# Antibody mutations against a heavy-metal-associated domain

The target is a heavy-metal-associated domain-containing protein from Azonexus, possibly a single domain of it.

Target sequence: MHRQLFKVGGLNDIHRMQMLTSAIQDLPSVTHIDISLESSEVDVEHGNFVSPEEILQAIVDAGFDAEYTAH

Starting antibody Fv, numbered sequentially along each chain: VH: QVQLQQPGAELVKPGTSMKLSCKASGYSFTFSYMHWVKQRPGQGLEWIGMIYVRRDNTKYNENFKSKATLTVDKSSSTAYMQFSSLTSEDSAVYYCVRVTYSRARFGGATFYWGQGTTLTVSS VL: DIVLTQSPASLAVSLGQRATISCRASESVTKGYVVKLHWYQQKPGQPPKLLIFRGSILESGIPVRFSGSGSRTDFTLTINPVEADDVATYYCHQHKSLSWTFGSGTKLEIK

Co-folded model of the target and the binder:
Amino acid sequence: MHRQLFKVGGLNDIHRMQMLTSAIQDLPSVTHIDISLESSEVDVEHGNFVSPEEILQAIVDAGFDAEYTAH
Amino acid sequence: QVQLQQPGAELVKPGTSMKLSCKASGYSFTFSYMHWVKQRPGQGLEWIGMIYVRRDNTKYNENFKSKATLTVDKSSSTAYMQFSSLTSEDSAVYYCVRVTYSRARFGGATFYWGQGTTLTVSS
Amino acid sequence: DIVLTQSPASLAVSLGQRATISCRASESVTKGYVVKLHWYQQKPGQPPKLLIFRGSILESGIPVRFSGSGSRTDFTLTINPVEADDVATYYCHQHKSLSWTFGSGTKLEIK
């Protein structure tokens, strides 16, 4: 199981959070999503049938600014 | 628009192996998943397996693990399904189905179906 | 595997009437907020054609007389009114799992 943290711009209400969650959960092999509105971060657990590149693209395609971030 | 090119028909003898092709065009092959589906004449749809193109990871229907091997050639944007030891039970239409996650459907997967290859295994 | 039980197996409906097709899943086909169930129409010699995605959303170019409803495990495709062009076999499809499954199909005929 892999984990990837993203810094995500535009997370400013519950509707936007649900849109983001749905975009990421639509991807195969995503097992858990944890969103922090306070820090504007999204922590994604995923298996071997998706890569961070697809997750990043899904976030961007949903209308958010995003970049990888490290702990 | 994405197009998937499959041969229309293949005629083969029992006991041989062969490889069905599914050539993709129109956008990046590496951001996609290729599934294969079997349909016998007058019957329903049966999932065979899938390949995650970026990493060549595969998942198979248990009933097809000993029958089919899924591969991709990234340089030609072509997915392949190779059969082991064909029998008359393998006579069917075989669809490739490309799945992408793109902006065309906000938060949704897009499914592109090939036209299918009619495989006839004739004794 | 997620089993999809589709009913009826065949259905004869008069032109202008309503057709209702059921698909029941052995477990929820919803992942978070996303329903992972599609409805397809298939005519002889053609690949399946997407009608309804995410259980209830009409695909672009599909007539509004097609509709989908349901949640989690119980889904319905409704065709109202039925027209002659609707003679086909209909399938439900779950893609919540990478291991796809399909309903066994419902053949629609005009009586």
């Amino acid at each position: 199981m892999h984990r990837q943290l993203f810094k995500v711009g535009g997370l400013n209400d519950i509707h936007r959070m649900q849109m983001l969650t749905s975009a990421i959960q639509d991807l195969p092999s995503v097992t858990h999503i944890d969103i922090s509105l306070e820090s504007s971060e999204v922590d994604v657990e995923h298996g071997n049938f998706v890569s961070p590149e697809e997750i990043l693209q899904a976030i961007v395609d949903a209308g958010f600014d995003a970049e990888y971030t490290a702990h | 628009q994405v197009q998937l090119q499959q041969p229309g028909a293949e005629l083969v003898k029992p006991g041989t192996s062969m490889k069905l092709s599914c050539k993709a065009s129109g956008y990046s092959f590496t951001f996609s998943y290729m599934h294969w589906v079997k349909q016998r004449p007058g019957q329903g749809l049966e999932w065979i397996g899938m390949i995650y193109v970026r990493r060549d990871n595969t998942k198979y229907n248990e009933n097809f693990k000993s029958k089919a091997t899924l591969t991709v050639d990234k340089s030609s944007s072509t997915a392949y399904m190779q059969f082991s030891s064909l029998t008359s039970e393998d006579s069917a239409v075989y669809y490739c189905v490309r799945v992408t996650y793109s902006r065309a459907r906000f938060g949704g997967a897009t499914f592109y179906w090939g036209q299918g290859t009619t495989l006839t295994v004739s004794s | 595997d997620i089993v999809l039980t589709q009913s009826p197996a065949s259905l004869a409906v008069s032109l202008g009437q309503r057709a209702t097709i059921s698909c029941r899943a052995s477990e929820s086909v919803t992942k978070g907020y996303v329903v992972k169930l599609h409805w397809y129409q298939q005519k002889p010699g053609q690949p399946p054609k997407l009608l309804i995605f995410r259980g209830s959303i009409l695909e672009s170019g599909i007539p509004v007389r097609f509709s989908g409803s349901g949640s989690r495990t119980d889904f319905t495709l409704t065709i109202n009114p039925v027209e002659a062009d609707d003679v086909a076999t209909y399938y439900c499809h779950q893609h919540k799992s990478l291991s796809w499954t399909f309903g066994s199909g419902t053949k629609l005929e005009i009586k």

All structures here are computer models, and all binding outcomes are predictions drawn from them rather than measurements.

## Heavy-chain arginine 54 to histidine

Q: Would this mutation likely compromise the antibody's hold on the target?

A: Unlikely; the predicted hold stays about the same. In CDR-H2, Arg54 lies against the target's helical Glu53 and Glu54, forming a salt bridge with the latter. The shorter, mostly neutral histidine only grazes target Ser51 and Glu53. Heavy-chain Tyr33, however, gains a hydrogen bond to Glu54, which may compensate. The starting design remains the parent sequence, the best so far.

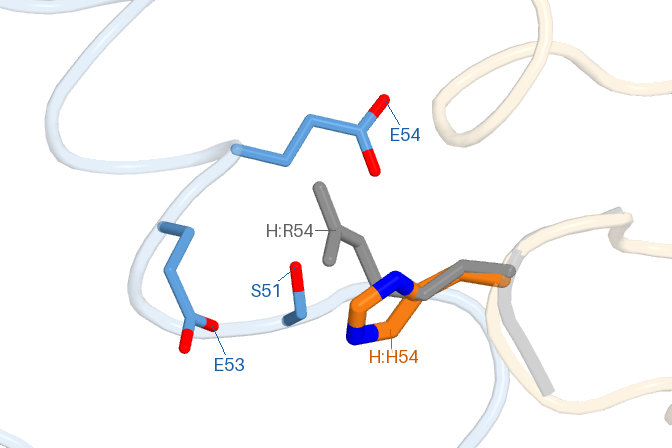
Heavy-chain arginine 54 to histidine beside target Ser51, Glu53 and Glu54, with the old side chain gray, the new one orange and the target blue. Dashes in these pictures mark polar contacts in a single prediction; the text goes by what most predictions agree on, which may be fewer bonds.

## Heavy-chain tyrosine 33 to phenylalanine

Q: Is this variant expected to outperform the parent sequence at binding?

A: No, it is predicted to underperform badly, and it cannot be placed on the target with confidence. Tyr33, in CDR-H1, rests on target Pro28 and hydrogen-bonds to the backbone of target Phe49, linking two loops. Phenylalanine keeps the ring but lacks the hydroxyl, so that bond probably helps anchor the antibody. Tyrosine stays.

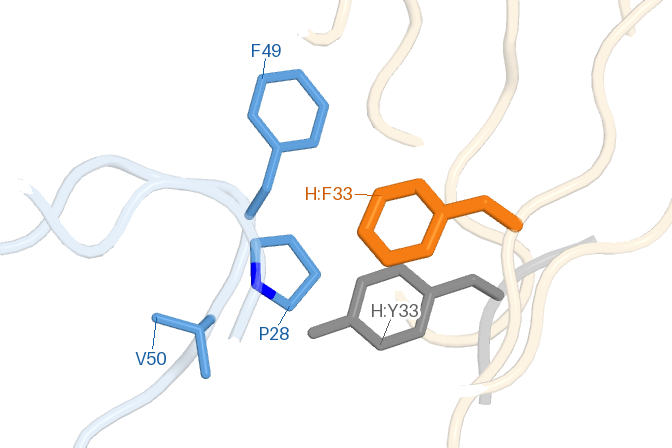
Heavy-chain tyrosine 33 to phenylalanine, with target Pro28, Phe49 and Val50.

## Heavy-chain tyrosine 27 to histidine

Q: Is this variant predicted to bind the target more strongly?

A: Yes, it appears to. Neither residue makes lasting contact with the target from this CDR-H1 position. Elsewhere, heavy-chain Phe31 gains packing against target Gln57, and the backbone of heavy-chain Arg103 hydrogen-bonds to target Asp61. The effect seems indirect, perhaps a resettling of the loop. This design becomes the parent sequence.

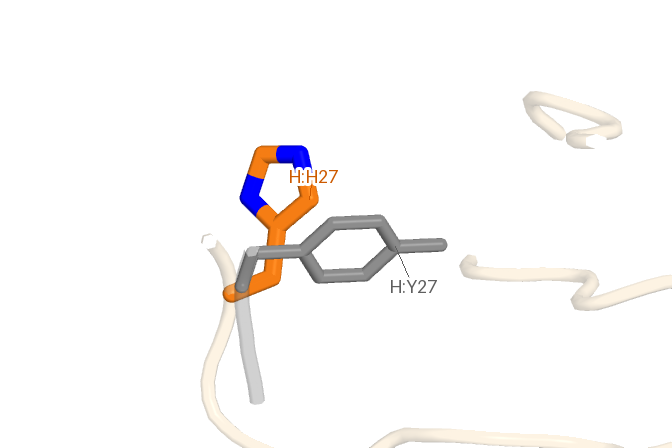
Heavy-chain tyrosine 27 to histidine, with no target residue near enough to draw.

## Heavy-chain phenylalanine 31 to leucine, asparagine 57 to aspartate and threonine 58 to glutamine; light-chain lysine 31 to arginine

Q: Would these mutations likely compromise the hold?

A: Yes, the predicted hold is far weaker. On the heavy chain, Leu31 keeps target Glu54 but loses Gln57, Asp57 loses the hydrogen bond to the target's Asn48 backbone, and position 58 still just brushes Phe49. Aspartate cannot donate a hydrogen bond as asparagine does. In CDR-L1, arginine gives up lysine's bond to the target's Leu27 backbone and merely skims that loop. Any of these losses could matter, and none of the mutations is kept.

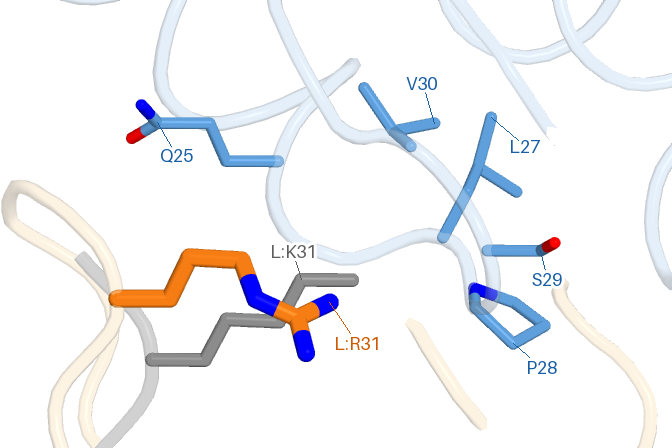
Light-chain lysine 31 to arginine, with target Gln25 and Leu27 through Val30.

## Heavy-chain phenylalanine 31 to leucine and tyrosine 101 to leucine

Q: Should this pair outperform the parent sequence at binding?

A: No, it is predicted to fall far short. Leu31 again misses target Gln57. In CDR-H3, Tyr101 covers target Asp26, Leu27 and Pro28, whereas leucine touches Leu27 and Glu54. Light-chain Lys36 also loses its salt bridge to Asp26. Broad aromatic rings may cover these surfaces better than branched side chains, though the two effects cannot be separated. The parent sequence stands.

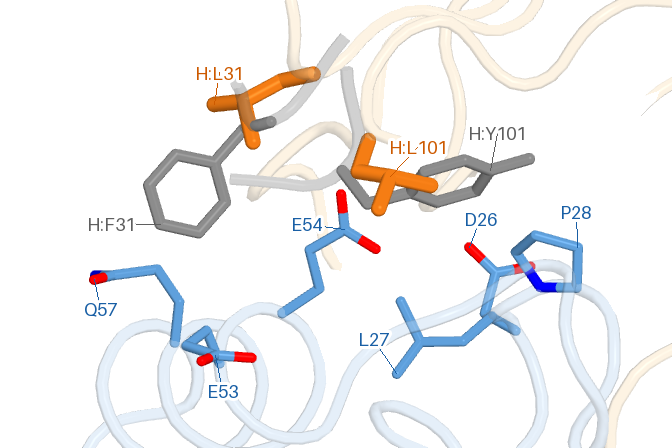
Heavy-chain tyrosine 101 and phenylalanine 31, each to leucine, with target Asp26, Leu27, Pro28, Glu54 and Gln57.

## Heavy-chain valine 99 to alanine

Q: Is this variant predicted to bind more strongly?

A: No, it appears comparable. Neither side chain engages the target from this spot at the base of CDR-H3. Target Glu54 swaps partners, losing its salt bridge with heavy-chain Arg54 and gaining a hydrogen bond from heavy-chain Tyr33. Once more, that exchange looks roughly even. The mutation is set aside.

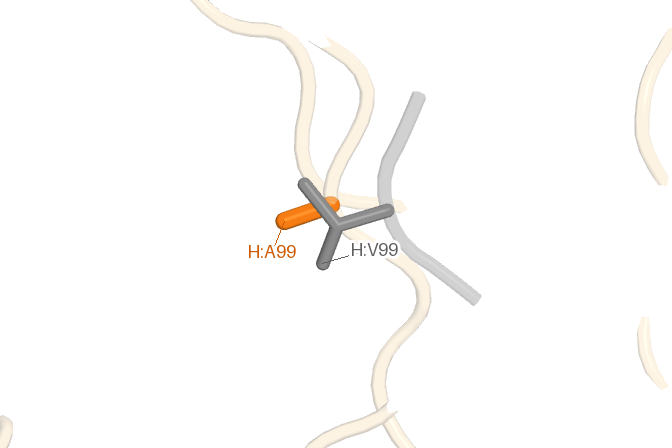
Heavy-chain valine 99 to alanine, with no target residue in drawing range.

## Heavy-chain threonine 58 to leucine, tyrosine 101 to histidine and glycine 107 to leucine; light-chain glycine 32 to alanine

Q: Would this combination likely compromise the hold?

A: Yes, and severely, according to the prediction. Heavy-chain His101 retains target Leu27 and Pro28 but not Asp26, while Leu58 remains peripheral. Heavy-chain Leu107 adds packing on target Ser22 and Ala23, and light-chain Ala32 on Gln25. Added contact evidently does not guarantee improvement. The smaller ring at 101 may cost something, or the loops may need their flexible glycines. Nothing carries forward.

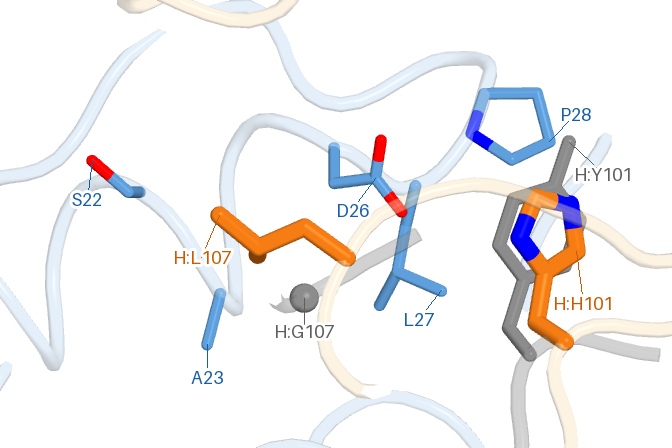
Heavy-chain tyrosine 101 to histidine and glycine 107 to leucine, with target Ser22, Ala23, Asp26, Leu27 and Pro28.

## Heavy-chain tyrosine 33 to leucine and arginine 103 to tyrosine

Q: Is this variant expected to outperform the parent sequence?

A: No, it is predicted to bind far worse, with no reliable docking arrangement. Leucine lacks both the ring that meets target Pro28 and the hydroxyl that binds the Phe49 backbone. Arg103 contacts target Asp61 through its own backbone, and tyrosine also removes a positive charge near an acidic surface. Given the phenylalanine result, position 33 could explain the loss by itself. Both mutations are dropped.

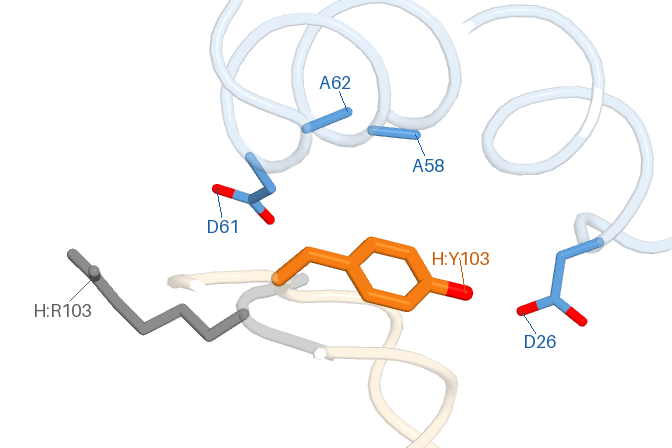
Heavy-chain arginine 103 to tyrosine, laid onto the parent sequence's pose, with target Asp26, Ala58, Asp61 and Ala62.

## Heavy-chain tyrosine 33 to arginine, tyrosine 52 to arginine and threonine 110 to serine; light-chain serine 99 to proline

Q: Is this design predicted to bind more strongly?

A: No, it appears to bind much more weakly, and its position on the target is uncertain. Besides Tyr33, it removes CDR-H2's Tyr52, which lies against target Phe49, Val50 and Glu54 and hydrogen-bonds to Ser51 and Glu54. Flexible, charged arginines probably substitute poorly for these rings, even beside a glutamate. The other two positions have no stable target contact in the parent sequence, which is retained.

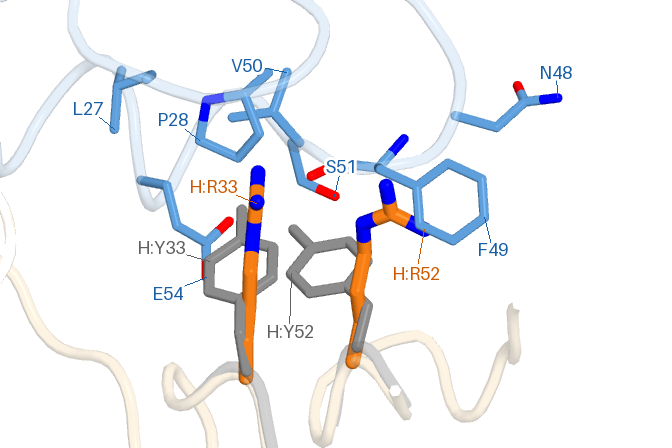
Heavy-chain tyrosines 33 and 52, each to arginine, laid onto the parent sequence's pose, with target Pro28, Phe49, Val50, Ser51 and Glu54.

## Light-chain leucine 37 to methionine

Q: Would this mutation likely compromise the hold?

A: Unlikely; the modelled hold is about the same. This CDR-L1 position has no steady contact with the target before or after, and one hydrophobic side chain plausibly stands in for the other. The parent sequence keeps leucine.

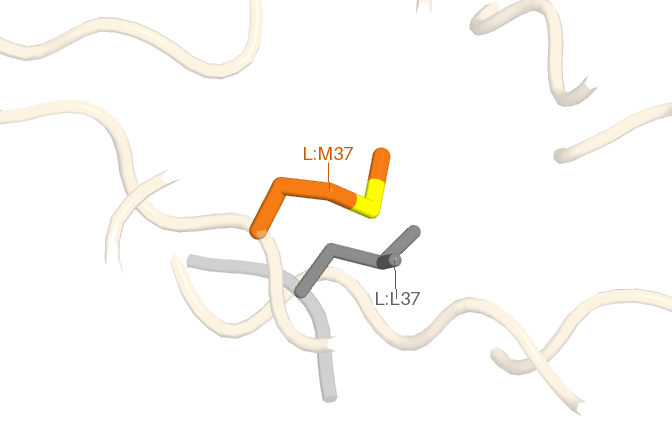
Light-chain leucine 37 to methionine, with no target residue close enough to show.

## Heavy-chain phenylalanine 31 to tyrosine, tyrosine 52 to glycine, arginine 54 to tyrosine and lysine 59 to arginine

Q: Should this variant outperform the parent sequence at binding?

A: No, the two are predicted to perform alike. Tyr31 preserves packing on target Glu54 and Gln57, and Arg59 preserves it on Phe49. Glycine forfeits all of Tyr52's contacts, but the new Tyr54 lies against target Ser51, Glu53 and Glu54, and heavy-chain Tyr33 bonds to Glu54. A nearby ring may therefore make up for the missing one. The parent sequence is unchanged.

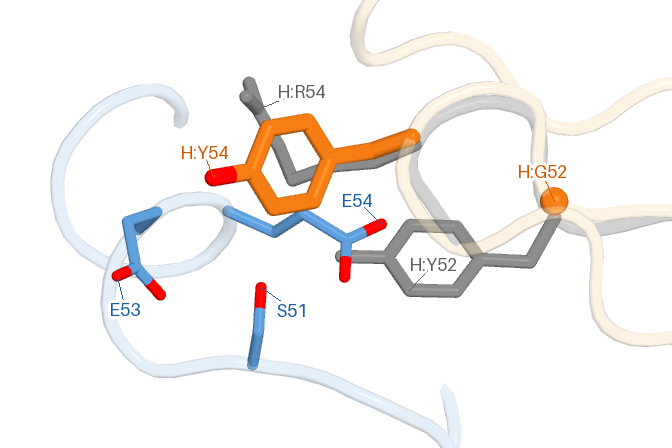
Heavy-chain arginine 54 to tyrosine and tyrosine 52 to glycine, with the old binder laid onto the new pose beside target Ser51, Glu53 and Glu54.

## Heavy-chain tyrosine 33 to valine, tyrosine 52 to valine and arginine 55 to serine; light-chain lysine 31 to arginine

Q: Is this design predicted to bind more strongly?

A: No, it appears to bind more weakly. On the heavy chain, Val33 scarcely reaches target Pro28, Val52 keeps only Phe49, and Ser55 loses arginine's hydrogen bond to Ser51. Light-chain Arg31 shifts from the target's Leu27 backbone to Gln25. The short side chains probably leave hydrogen-bonding partners unserved. The contacts do not explain why this loss is milder than with the other replacements of Tyr33. These mutations are discarded.

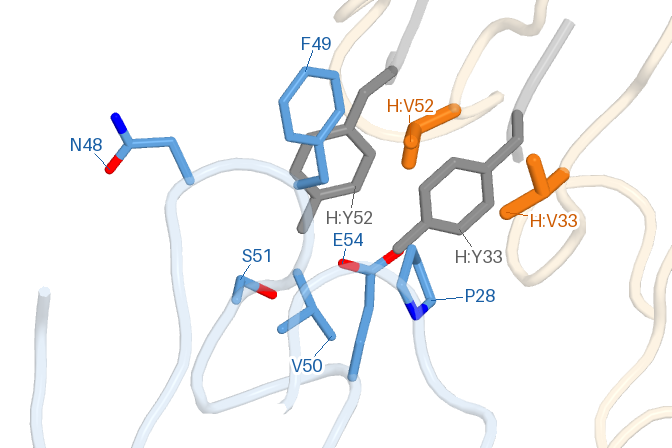
Heavy-chain tyrosines 33 and 52, each to valine, with target Pro28, Phe49, Val50, Ser51 and Glu54.

## Heavy-chain arginine 54 to histidine and threonine 110 to glycine

Q: Would this pair likely compromise the hold?

A: Unlikely; the hold is predicted to tighten. His54 again gives up the salt bridge to target Glu54, while heavy-chain Tyr33 bonds to that glutamate and heavy-chain Phe31 gains Glu53. Position 110, in CDR-H3, stays out of steady contact. Because His54 alone made little difference in the starting design, the gain may come from a more flexible CDR-H3 or from the combination. Both mutations enter the parent sequence.

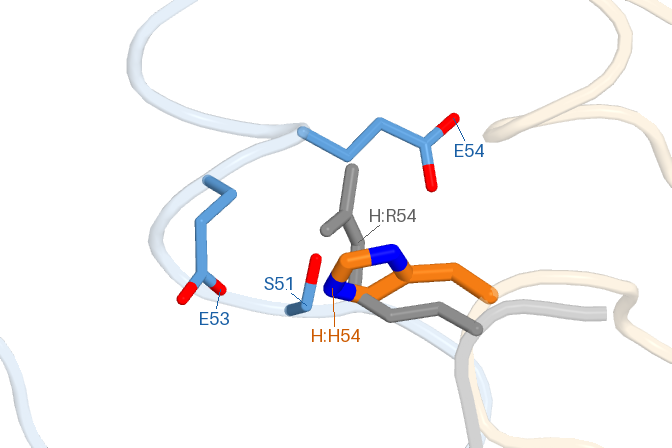
Heavy-chain arginine 54 to histidine, with target Ser51, Glu53 and Glu54.

## Heavy-chain valine 99 to alanine, threonine 100 to isoleucine and alanine 109 to glycine; light-chain histidine 95 to aspartate

Q: Is this variant expected to outperform the parent sequence?

A: Yes, it is predicted to bind better. None of the new residues holds the target directly, and heavy-chain position 109 even loses its backbone hydrogen bond to target Asp26. Yet heavy-chain Ala104 now meets target Asp61, while light-chain Lys31 and Val34 pack against Gln25 and Ser22. The mutations, in CDR-H3 and CDR-L3, may reposition the contacting loops, although no single one can be credited. This becomes the parent sequence.

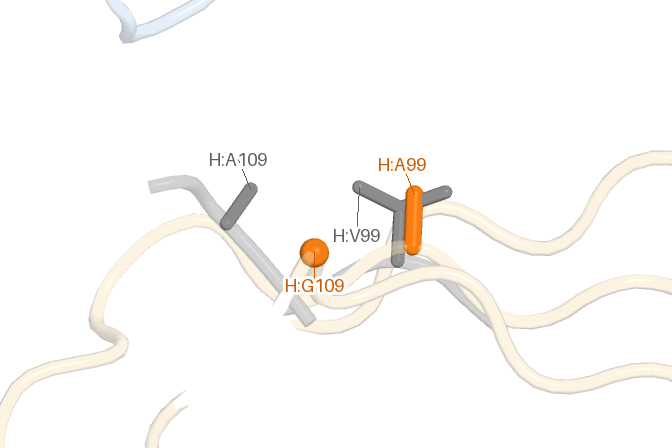
Heavy-chain alanine 109 to glycine and valine 99 to alanine, with the old binder laid onto the new pose and no target residue near enough to draw.

## Heavy-chain tyrosine 52 to methionine and tyrosine 101 to histidine

Q: Is this pair predicted to bind more strongly?

A: No, it appears to bind more weakly. Methionine keeps target Phe49 and Val50 but lacks the hydroxyl that bonds to Ser51 and Glu54. His101 keeps target Pro28 and again loses Asp26. Heavy-chain His54 gains a hydrogen bond to Ser51, apparently too little to compensate. Either mutation could be responsible, and both tyrosines stay.

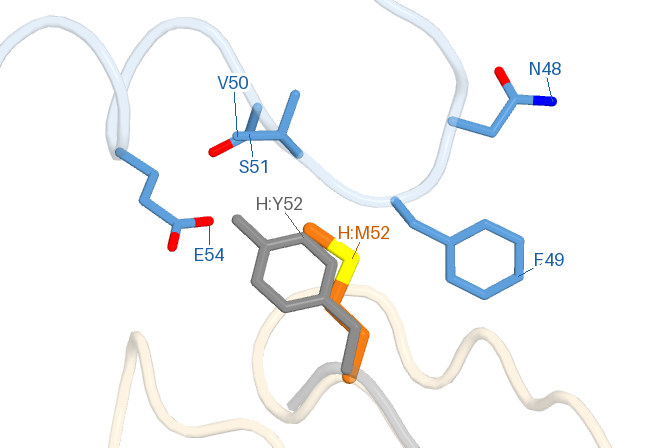
Heavy-chain tyrosine 52 to methionine, with target Asn48, Phe49, Val50, Ser51 and Glu54.

## What the target wants from a binder

The best design carries heavy-chain His27, His54, Ala99, Ile100, Gly109 and Gly110, plus light-chain Asp95. It is predicted to bind far better than the start, with a confidently modelled interface.

Final sequence: VH: QVQLQQPGAELVKPGTSMKLSCKASGHSFTFSYMHWVKQRPGQGLEWIGMIYVHRDNTKYNENFKSKATLTVDKSSSTAYMQFSSLTSEDSAVYYCVRAIYSRARFGGGGFYWGQGTTLTVSS VL: DIVLTQSPASLAVSLGQRATISCRASESVTKGYVVKLHWYQQKPGQPPKLLIFRGSILESGIPVRFSGSGSRTDFTLTINPVEADDVATYYCHQDKSLSWTFGSGTKLEIK

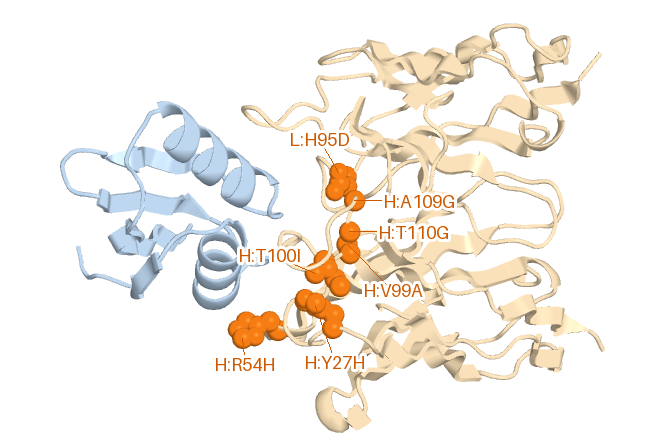
The final complex, with the target pale blue, the binder pale orange and side chains that differ from the start as orange spheres.

The predictions favor aromatic rings with hydrogen-bonding tips against the target's Pro28 and its stretch from Phe49 to Glu54. Heavy-chain Tyr33 has the clearest support, since losing its hydroxyl alone is very costly. Heavy-chain Tyr101 and an aromatic at heavy-chain 31 also look preferable, though they are only tested in combinations. Heavy-chain Tyr52 is dispensable only in a design that brings in Tyr54.

In the final model, target Asp26 draws positive charges from heavy-chain Arg103 and light-chain Lys36 and Arg54. Target Glu54 seems content with tyrosine hydroxyls instead of a salt bridge. Light-chain Lys31 and heavy-chain Asn57 donate hydrogen bonds to exposed target backbone, while heavy-chain Met50 and Lys59 and light-chain Leu98 surround Phe49.

The predictions therefore favor preserving these contacts and seeking gains at supporting loop positions with little or no direct contact. They argue against replacing Tyr33, trading the other interface rings for aliphatic side chains without compensation, or adding bulk merely to touch more of the target.